The surface this nanobody covers lies at the C-terminal end of TusB, a sulfurtransferase complex subunit from Nitrospirota, where a helix leads through a short loop into a strand. All structures and binding effects described here come from computation, and none from measurement.

Target sequence: MKTLHILRKTSEPIALEAIQSDPRAAVLLIQDAVLTKGVFPVETYACREDLDARGIDRSFRPVDYNDIARLIVEYDRVITW

Starting nanobody: QVQLVESGGGLVQAGGSLRLSCAASGSTSNILYMGWYRQAPGKQRELVAAIQTSGITVYADSVKGRFTISRDNAKNTVYLQMNSLKPGDTAVYYCNLGKWSGNIRNKYWGQGTQVTVSS

Computed backbone of the complex, before any changes:
Amino acid sequence: MKTLHILRKTSEPIALEAIQSDPRAAVLLIQDAVLTKGVFPVETYACREDLDARGIDRSFRPVDYNDIARLIVEYDRVITW
Amino acid sequence: QVQLVESGGGLVQAGGSLRLSCAASGSTSNILYMGWYRQAPGKQRELVAAIQTSGITVYADSVKGRFTISRDNAKNTVYLQMNSLKPGDTAVYYCNLGKWSGNIRNKYWGQGTQVTVSS
Repeated sequence: MKTLHILRKTSEPIALEAIQSDPRAAVLLIQDAVLTKGVFPVETYACREDLDARGIDRSFRPVDYNDIARLIVEYDRVITW
Repeated sequence: QVQLVESGGGLVQAGGSLRLSCAASGSTSNILYMGWYRQAPGKQRELVAAIQTSGITVYADSVKGRFTISRDNAKNTVYLQMNSLKPGDTAVYYCNLGKWSGNIRNKYWGQGTQVTVSS
């Protein structure tokens, strides 16, 4: 089972624990979560519009709204934090 | 519980058209999207098209311009209009529905309908 974790903030301790305990997880950063410093132990996407709005050029794997819609459909489970 | 009932599959000549339908019943609150996947023999199941309740659509590159997904919001029914069919579109097509239960999106699947495109 592949789970996509959607984060909206840079500090989500419970989400981080869930992500670290699941090596098959992936992360999608939206809103202020795109400001996250450091890396996750799994594949990590970031909303391109949210990155652009904050002046961030090179962080994570940028994805547009159509890419995000595809991710949400393709993962077996999606959890928002 | 969600039940998905697919219809409209069959045998068609290359260049022809088919329209698939999928009706959702049961626990249909909080639907995020409805869509279609397909699986050809010996291949992995792949997304074909999906439509979110917001109206956002997603298509596989291999079907863009030939397939159109649409929905009837009142009936919780999704349609896939398949035009200019090719033998490579031969597969079992599965209706798929994603809905929220709290902060978790779960998936539900139909039984599948066979589409066969002959040369």

Residues are numbered sequentially along each chain, with no antibody numbering scheme. On the target, the helix presents A69, R70, I72, V73 and E74, the loop Y75 and D76, and the strand R77 to T80. In the starting model, binder residues Y33, Y37, L47 and A50 surround target V73, while V58 and Y59 of CDR2 meet the helix around target R70. CDR3 follows the loop and strand, with binder N103, R105 and K107 hydrogen bonding to the target backbone. Each mutant is built on the current lead and compared with it, beginning with the starting design. Changes always refer to binder residues.

Y33I, in CDR1, is strongly disfavored by the calculation. The tyrosine rests against target V73, whereas the isoleucine mutant cannot be placed on the target with confidence, so its contacts cannot be read. Isoleucine is hydrophobic too, but shorter and branched close to the backbone, and it may be a poor substitute for a flat ring.

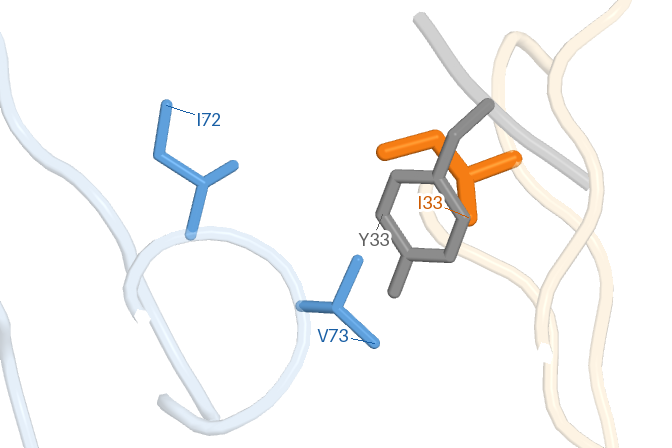
Y33I beside target I72 and V73, with the old side chain in gray, the new one in orange and target residues in blue. Throughout, dashed lines are the polar contacts of just the one model drawn; a bond that most other predictions lack is treated as absent in the text.

Y33L/R105P pairs a CDR1 change with one in CDR3, and the calculation disfavors it heavily. Again no reliable binding mode emerges. In the lead, binder R105 hydrogen bonds to the backbone of target I72, Y75 and D76, packs against V78 and pairs with it backbone to backbone. Proline has neither arginine's side-chain donors nor a backbone NH, but the ring at position 33 is gone as well, so the loss cannot be assigned to either change.

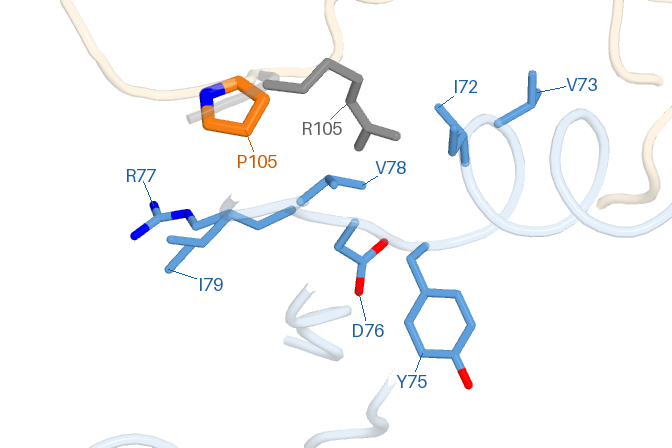
R105P, laid onto the earlier design's pose, with target I72 through I79.

The calculation favors Y33F/N106D, which becomes the current lead. F33 lies against target V73 as the tyrosine did. In CDR3, N106 only grazed target R77, while the negatively charged D106 forms a salt bridge with it. Binder K107 also gains a hydrogen bond to the backbone of target E74, and binder Y37 stops packing against V73. The new charge pair is a plausible source of the gain, though this mutant does not separate the two changes.

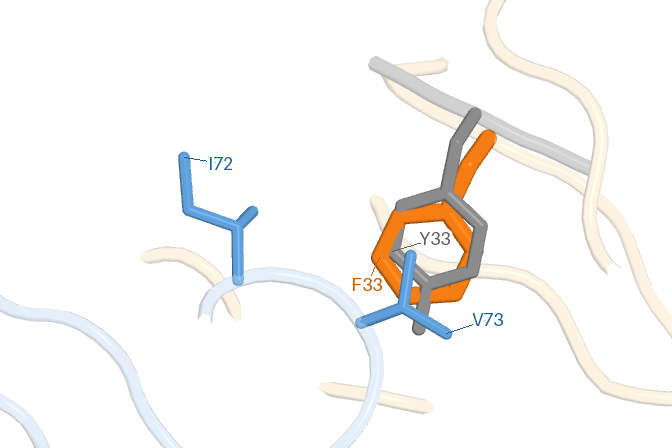
Y33F next to target I72 and V73.

R105K is disfavored by a wide margin. Lysine keeps the positive charge, the hydrogen bonds to the backbone of target I72 and Y75, and the contacts with V78. It adds packing against target R77 but misses the backbone of D76. That is a small difference for so large an effect. Arginine's broad, planar guanidinium group may suit this cluster of backbone carbonyls better than a single amino group does.

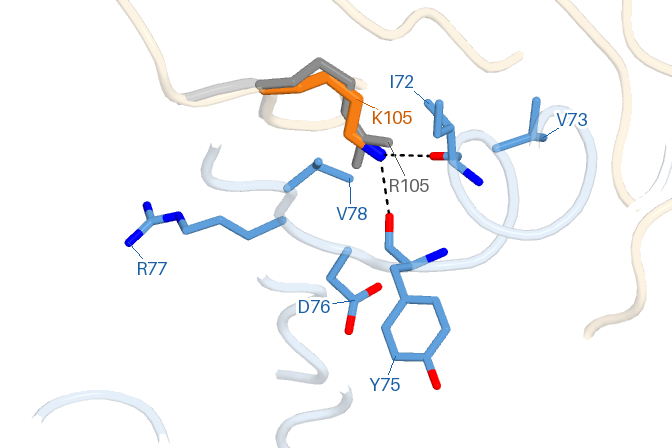
R105K among target I72, V73 and Y75 to V78.

For K107L, in CDR3, the calculation is strongly unfavorable. The lysine hydrogen bonds to the backbone of target V73 and E74 and lies against D76, while leucine makes no lasting contact. The salt bridge from binder D106 to target R77 also disappears, and new packing of binder L32 on target I72 does not compensate. Carbonyls at the end of a helix suit a positively charged donor, which leucine cannot supply.

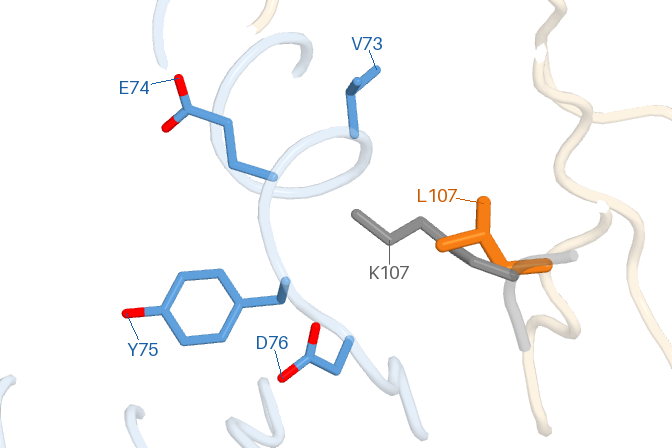
K107L with target V73, E74, Y75 and D76.

K107M is sharply disfavored by the calculation. Methionine is long and flexible like lysine, yet it only brushes target V73 and Y75, and the bridge between binder D106 and target R77 is again lost. Together with the leucine mutant, this suggests that position 107 needs its charged tip, and that anchoring here helps hold the neighboring aspartate in place.

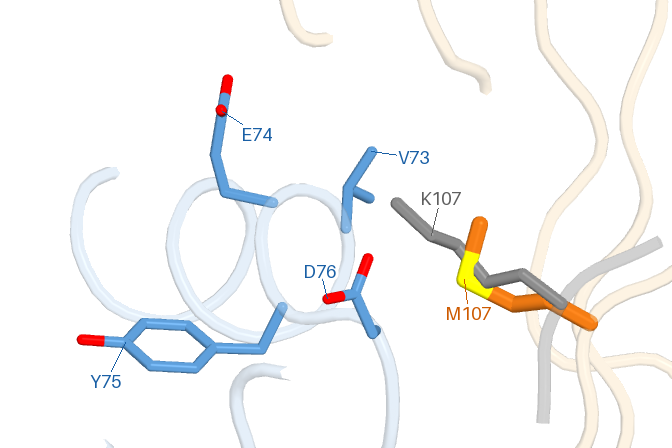
K107M beside target V73 to D76.

The calculation disfavors I56N, in CDR2. The isoleucine has only a glancing contact with target A69, and asparagine has no consistent contact at all. A little nonpolar cover at the rim may be useful, or isoleucine may support the loop's shape, but the contacts are too sparse to settle it.

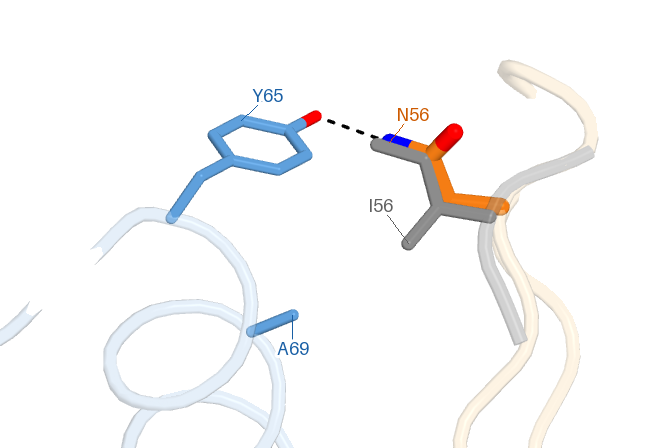
I56N near target Y65 and A69.

N103Q lengthens a CDR3 side chain by one methylene and is disfavored. Both amides hydrogen bond to the backbone of target T80, and both residues pair with it through their own backbone. The contacts therefore do not explain the result, although a more flexible side chain could cost more to hold in the same interaction.

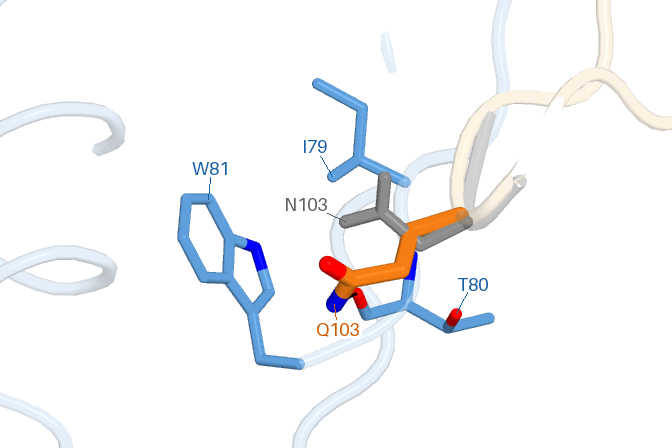
N103Q alongside target I79, T80 and W81.

With R105S, the calculation finds a large disadvantage. Serine retains the backbone pairing with target V78 but loses the packing there and the hydrogen bonds to target I72, Y75 and D76. The surroundings adjust: binder L32 and F33 now pack on target I72 and binder Y37 on V73, while binder L47 and K107 lose their contacts with target E74. The extra packing apparently cannot replace arginine's reach into the loop.

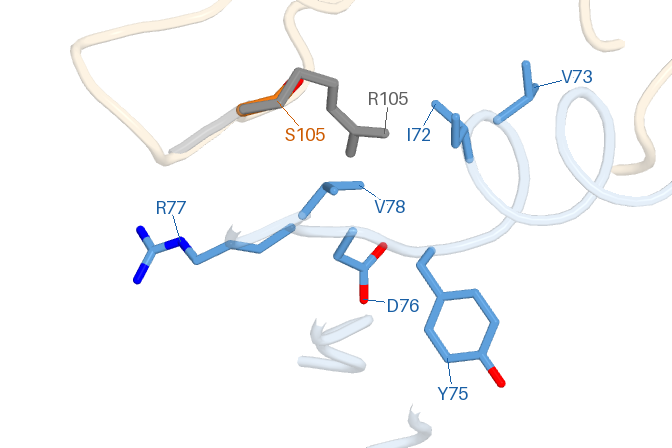
R105S with target I72, V73 and Y75 to V78.

D106S is disfavored relative to the current lead. The salt bridge to target R77 gives way to a faint contact with target D76. Because this change is made alone, it supports a contribution from the aspartate, probably through its charge, though it does not show whether Y33F also helped earlier.

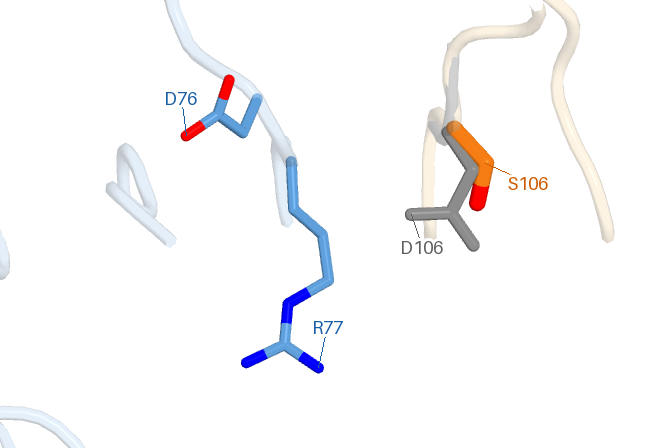
D106S next to target D76 and R77.

L32N, in CDR1, is favored by the calculation and is carried forward in the current lead. Leucine and asparagine both sit at the very edge of contact with target I72, so no new interaction accounts for the gain. A polar residue may simply suit this peripheral position. Binder R105 loses its hydrogen bond to the backbone of target D76 here, which suggests that losing that bond was not the whole problem with R105K.

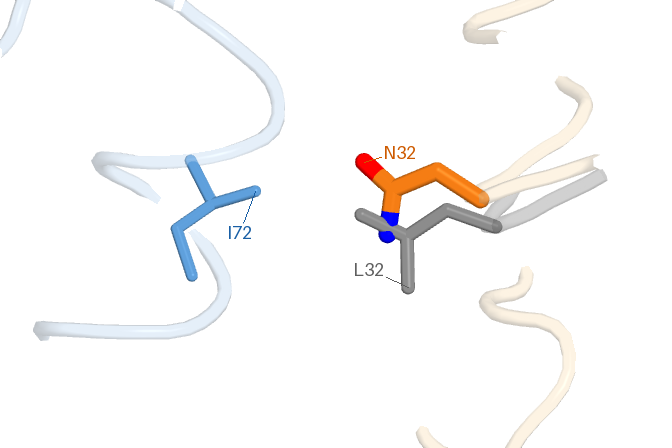
L32N beside target I72.

The CDR3 double mutant I104Y/R105S is heavily disfavored. In the lead, I104 packs against target R77 and R105 engages target I72, Y75 and V78, but the mutant yields no trustworthy placement. R105S was already very costly alone, so this says little about tyrosine at 104, except that it does not rescue the serine.

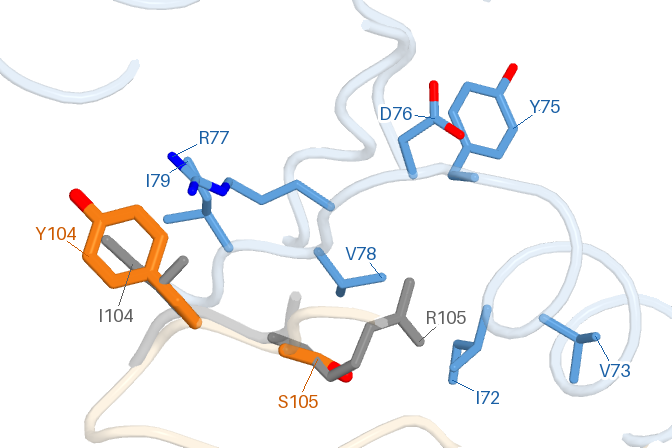
I104Y/R105S with target I72, V73 and Y75 to I79.

The calculation strongly disfavors F33I. Isoleucine still packs against target V73, while binder K107 trades its hydrogen bond to the backbone of target E74 for backbone pairing with D76. As Y33I was also very unfavorable, merely touching V73 seems insufficient. The ring may fill this space better, or keep neighboring parts of the binder in position.

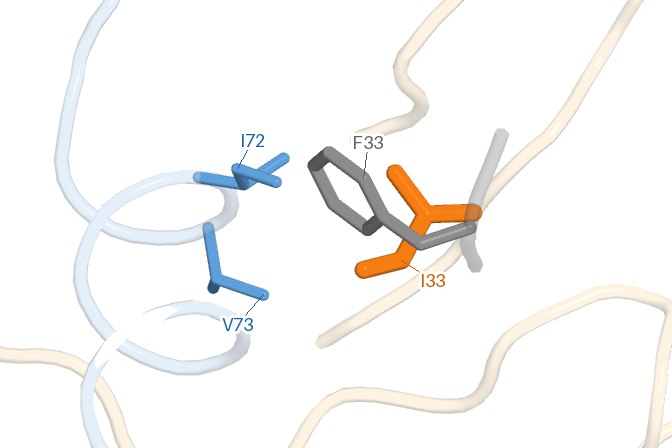
F33I against target I72 and V73.

Q52F, in CDR2, is favored by the calculation, and this mutant takes over as the current lead. Glutamine only skims target A69, I72 and V73, whereas phenylalanine packs against them all. These residues form a nonpolar patch on one face of the helix, so covering it with a hydrophobic side chain in place of a polar amide is a likely reason for the gain.

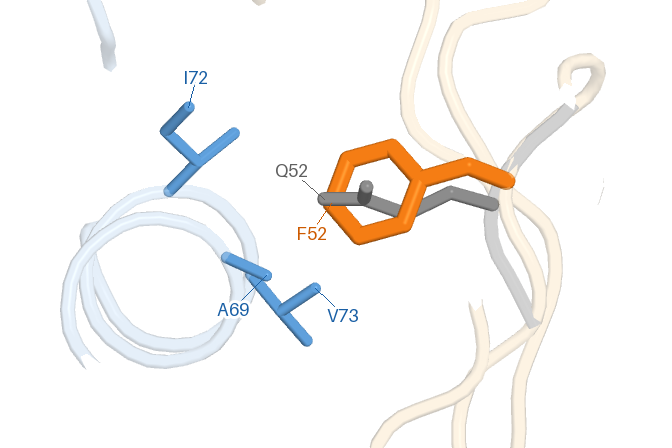
Q52F over target A69, I72 and V73.

F52L makes no clear difference to the calculation, and the lead keeps F52. Leucine packs against target A69 and V73 but gives up the packing on I72. Position 52 thus appears to need hydrophobic bulk more than an aromatic ring, with the I72 contact adding little.

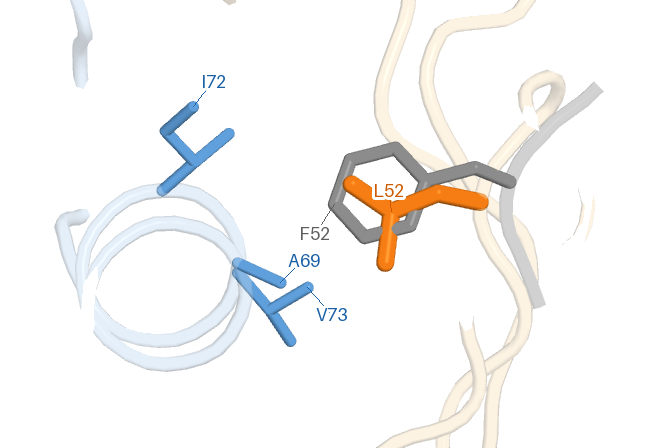
F52L with target A69, I72 and V73.

R105S, now on the lead carrying N32 and F52, is again strongly disfavored. The backbone pairing with target V78 survives, but the packing on V78 and the hydrogen bonds to target I72 and Y75 do not. Binder F33, I104 and K107 gain packing on target I72, I79 and V73, respectively. Even with better coverage of the helix, the design still depends on this arginine.

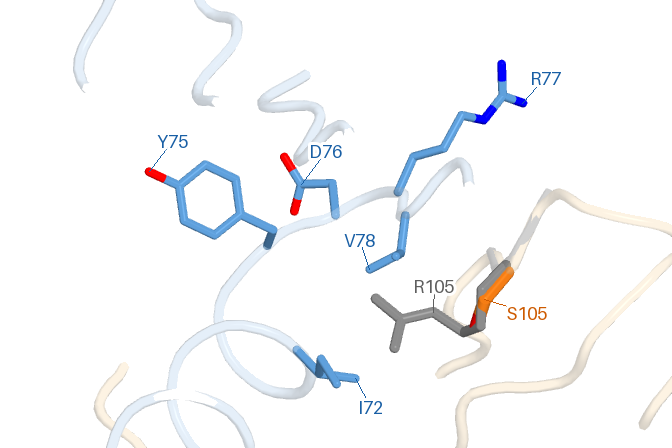
R105S among target I72 and Y75 to V78.

The calculation is essentially indifferent to V58I, in CDR2, so valine stays. Both side chains pack against target A69 and R70. The extra methylene appears to be accommodated without finding any new surface to cover.

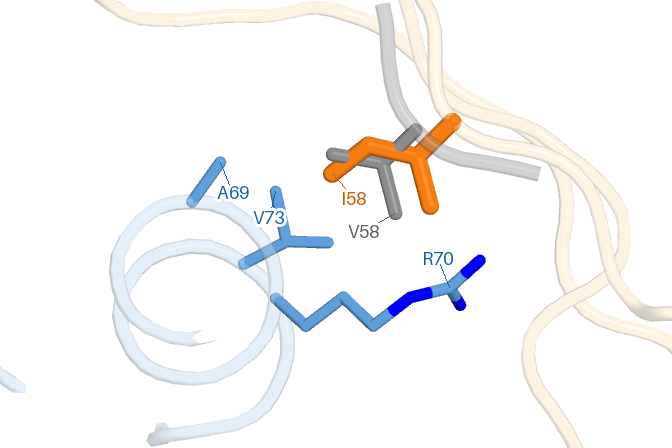
V58I near target A69, R70 and V73.

F33L is disfavored, though less severely than F33I was on the previous lead. Leucine maintains contact with target V73, and there is new packing of binder V58 on V73 and binder I104 on target I79. Those additions do not make up the difference, which again points to a preference for an aromatic ring at 33.

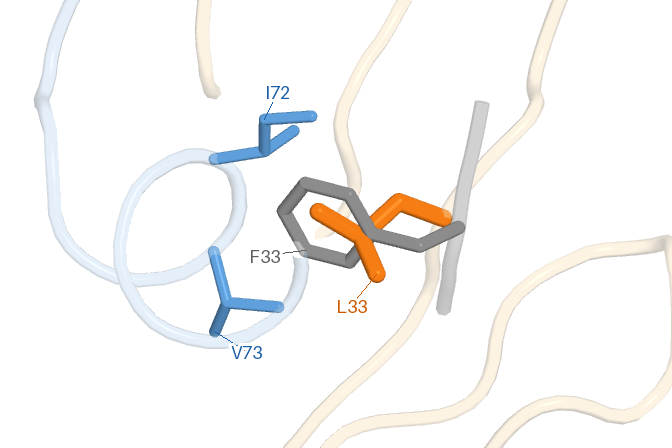
F33L beside target I72 and V73.

Y59L, in CDR2, is neither favored nor disfavored to any clear degree, and the tyrosine is kept. This position hydrogen bonds to target R70 through its own backbone, and leucine does the same. A contact that does not use the side chain would explain the tolerance.

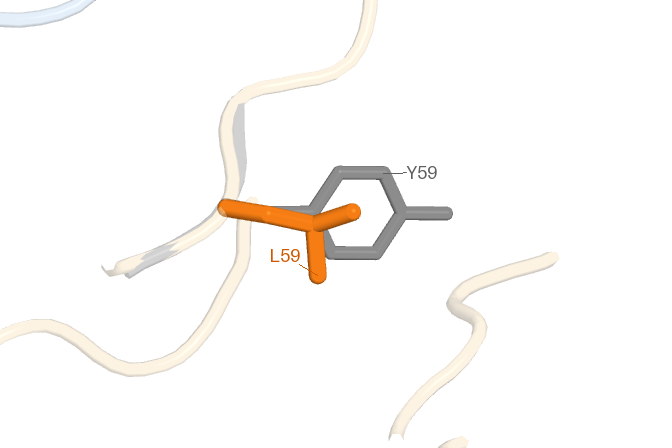
Y59L, with no target residue close enough to be drawn.

The best design overall is L32N/Y33F/Q52F/N106D. The calculation strongly favors it over the starting nanobody, and its interface is predicted with confidence.

Final nanobody: QVQLVESGGGLVQAGGSLRLSCAASGSTSNINFMGWYRQAPGKQRELVAAIFTSGITVYADSVKGRFTISRDNAKNTVYLQMNSLKPGDTAVYYCNLGKWSGNIRDKYWGQGTQVTVSS

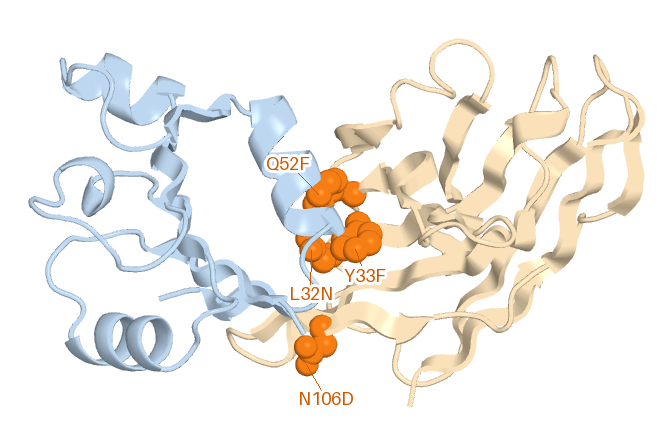
The whole final complex, with the target in pale blue, the binder in pale orange and side chains that differ from the start as orange spheres.

On this target, the predictions favor a hydrophobic cover for the helix and precise polar contacts along the loop and strand. Target V73 is the center of the nonpolar side, surrounded by binder F33, Y37, L47, A50 and F52. Position 33 prefers an aromatic ring, while position 52 takes phenylalanine or leucine about equally well. Valine or isoleucine serves at 58, and tyrosine or leucine at 59. At the rim, asparagine is preferred to leucine at 32 and isoleucine to asparagine at 56, for reasons the contacts leave unclear.

In CDR3, the predictions favor arginine at 105 for the backbone of target I72 and Y75 and for packing on V78, lysine at 107 for the end of the helix, aspartate at 106 opposite target R77, and the shorter amide, asparagine, at 103 beside target T80. Binder W100 and I104 also pack along the strand, but neither was varied alone. The largest predicted losses come from replacing R105, even with lysine, from putting a nonpolar side chain at 107, and from isoleucine at 33. Those are the changes to avoid, and extra packing elsewhere did not offset them where it appeared.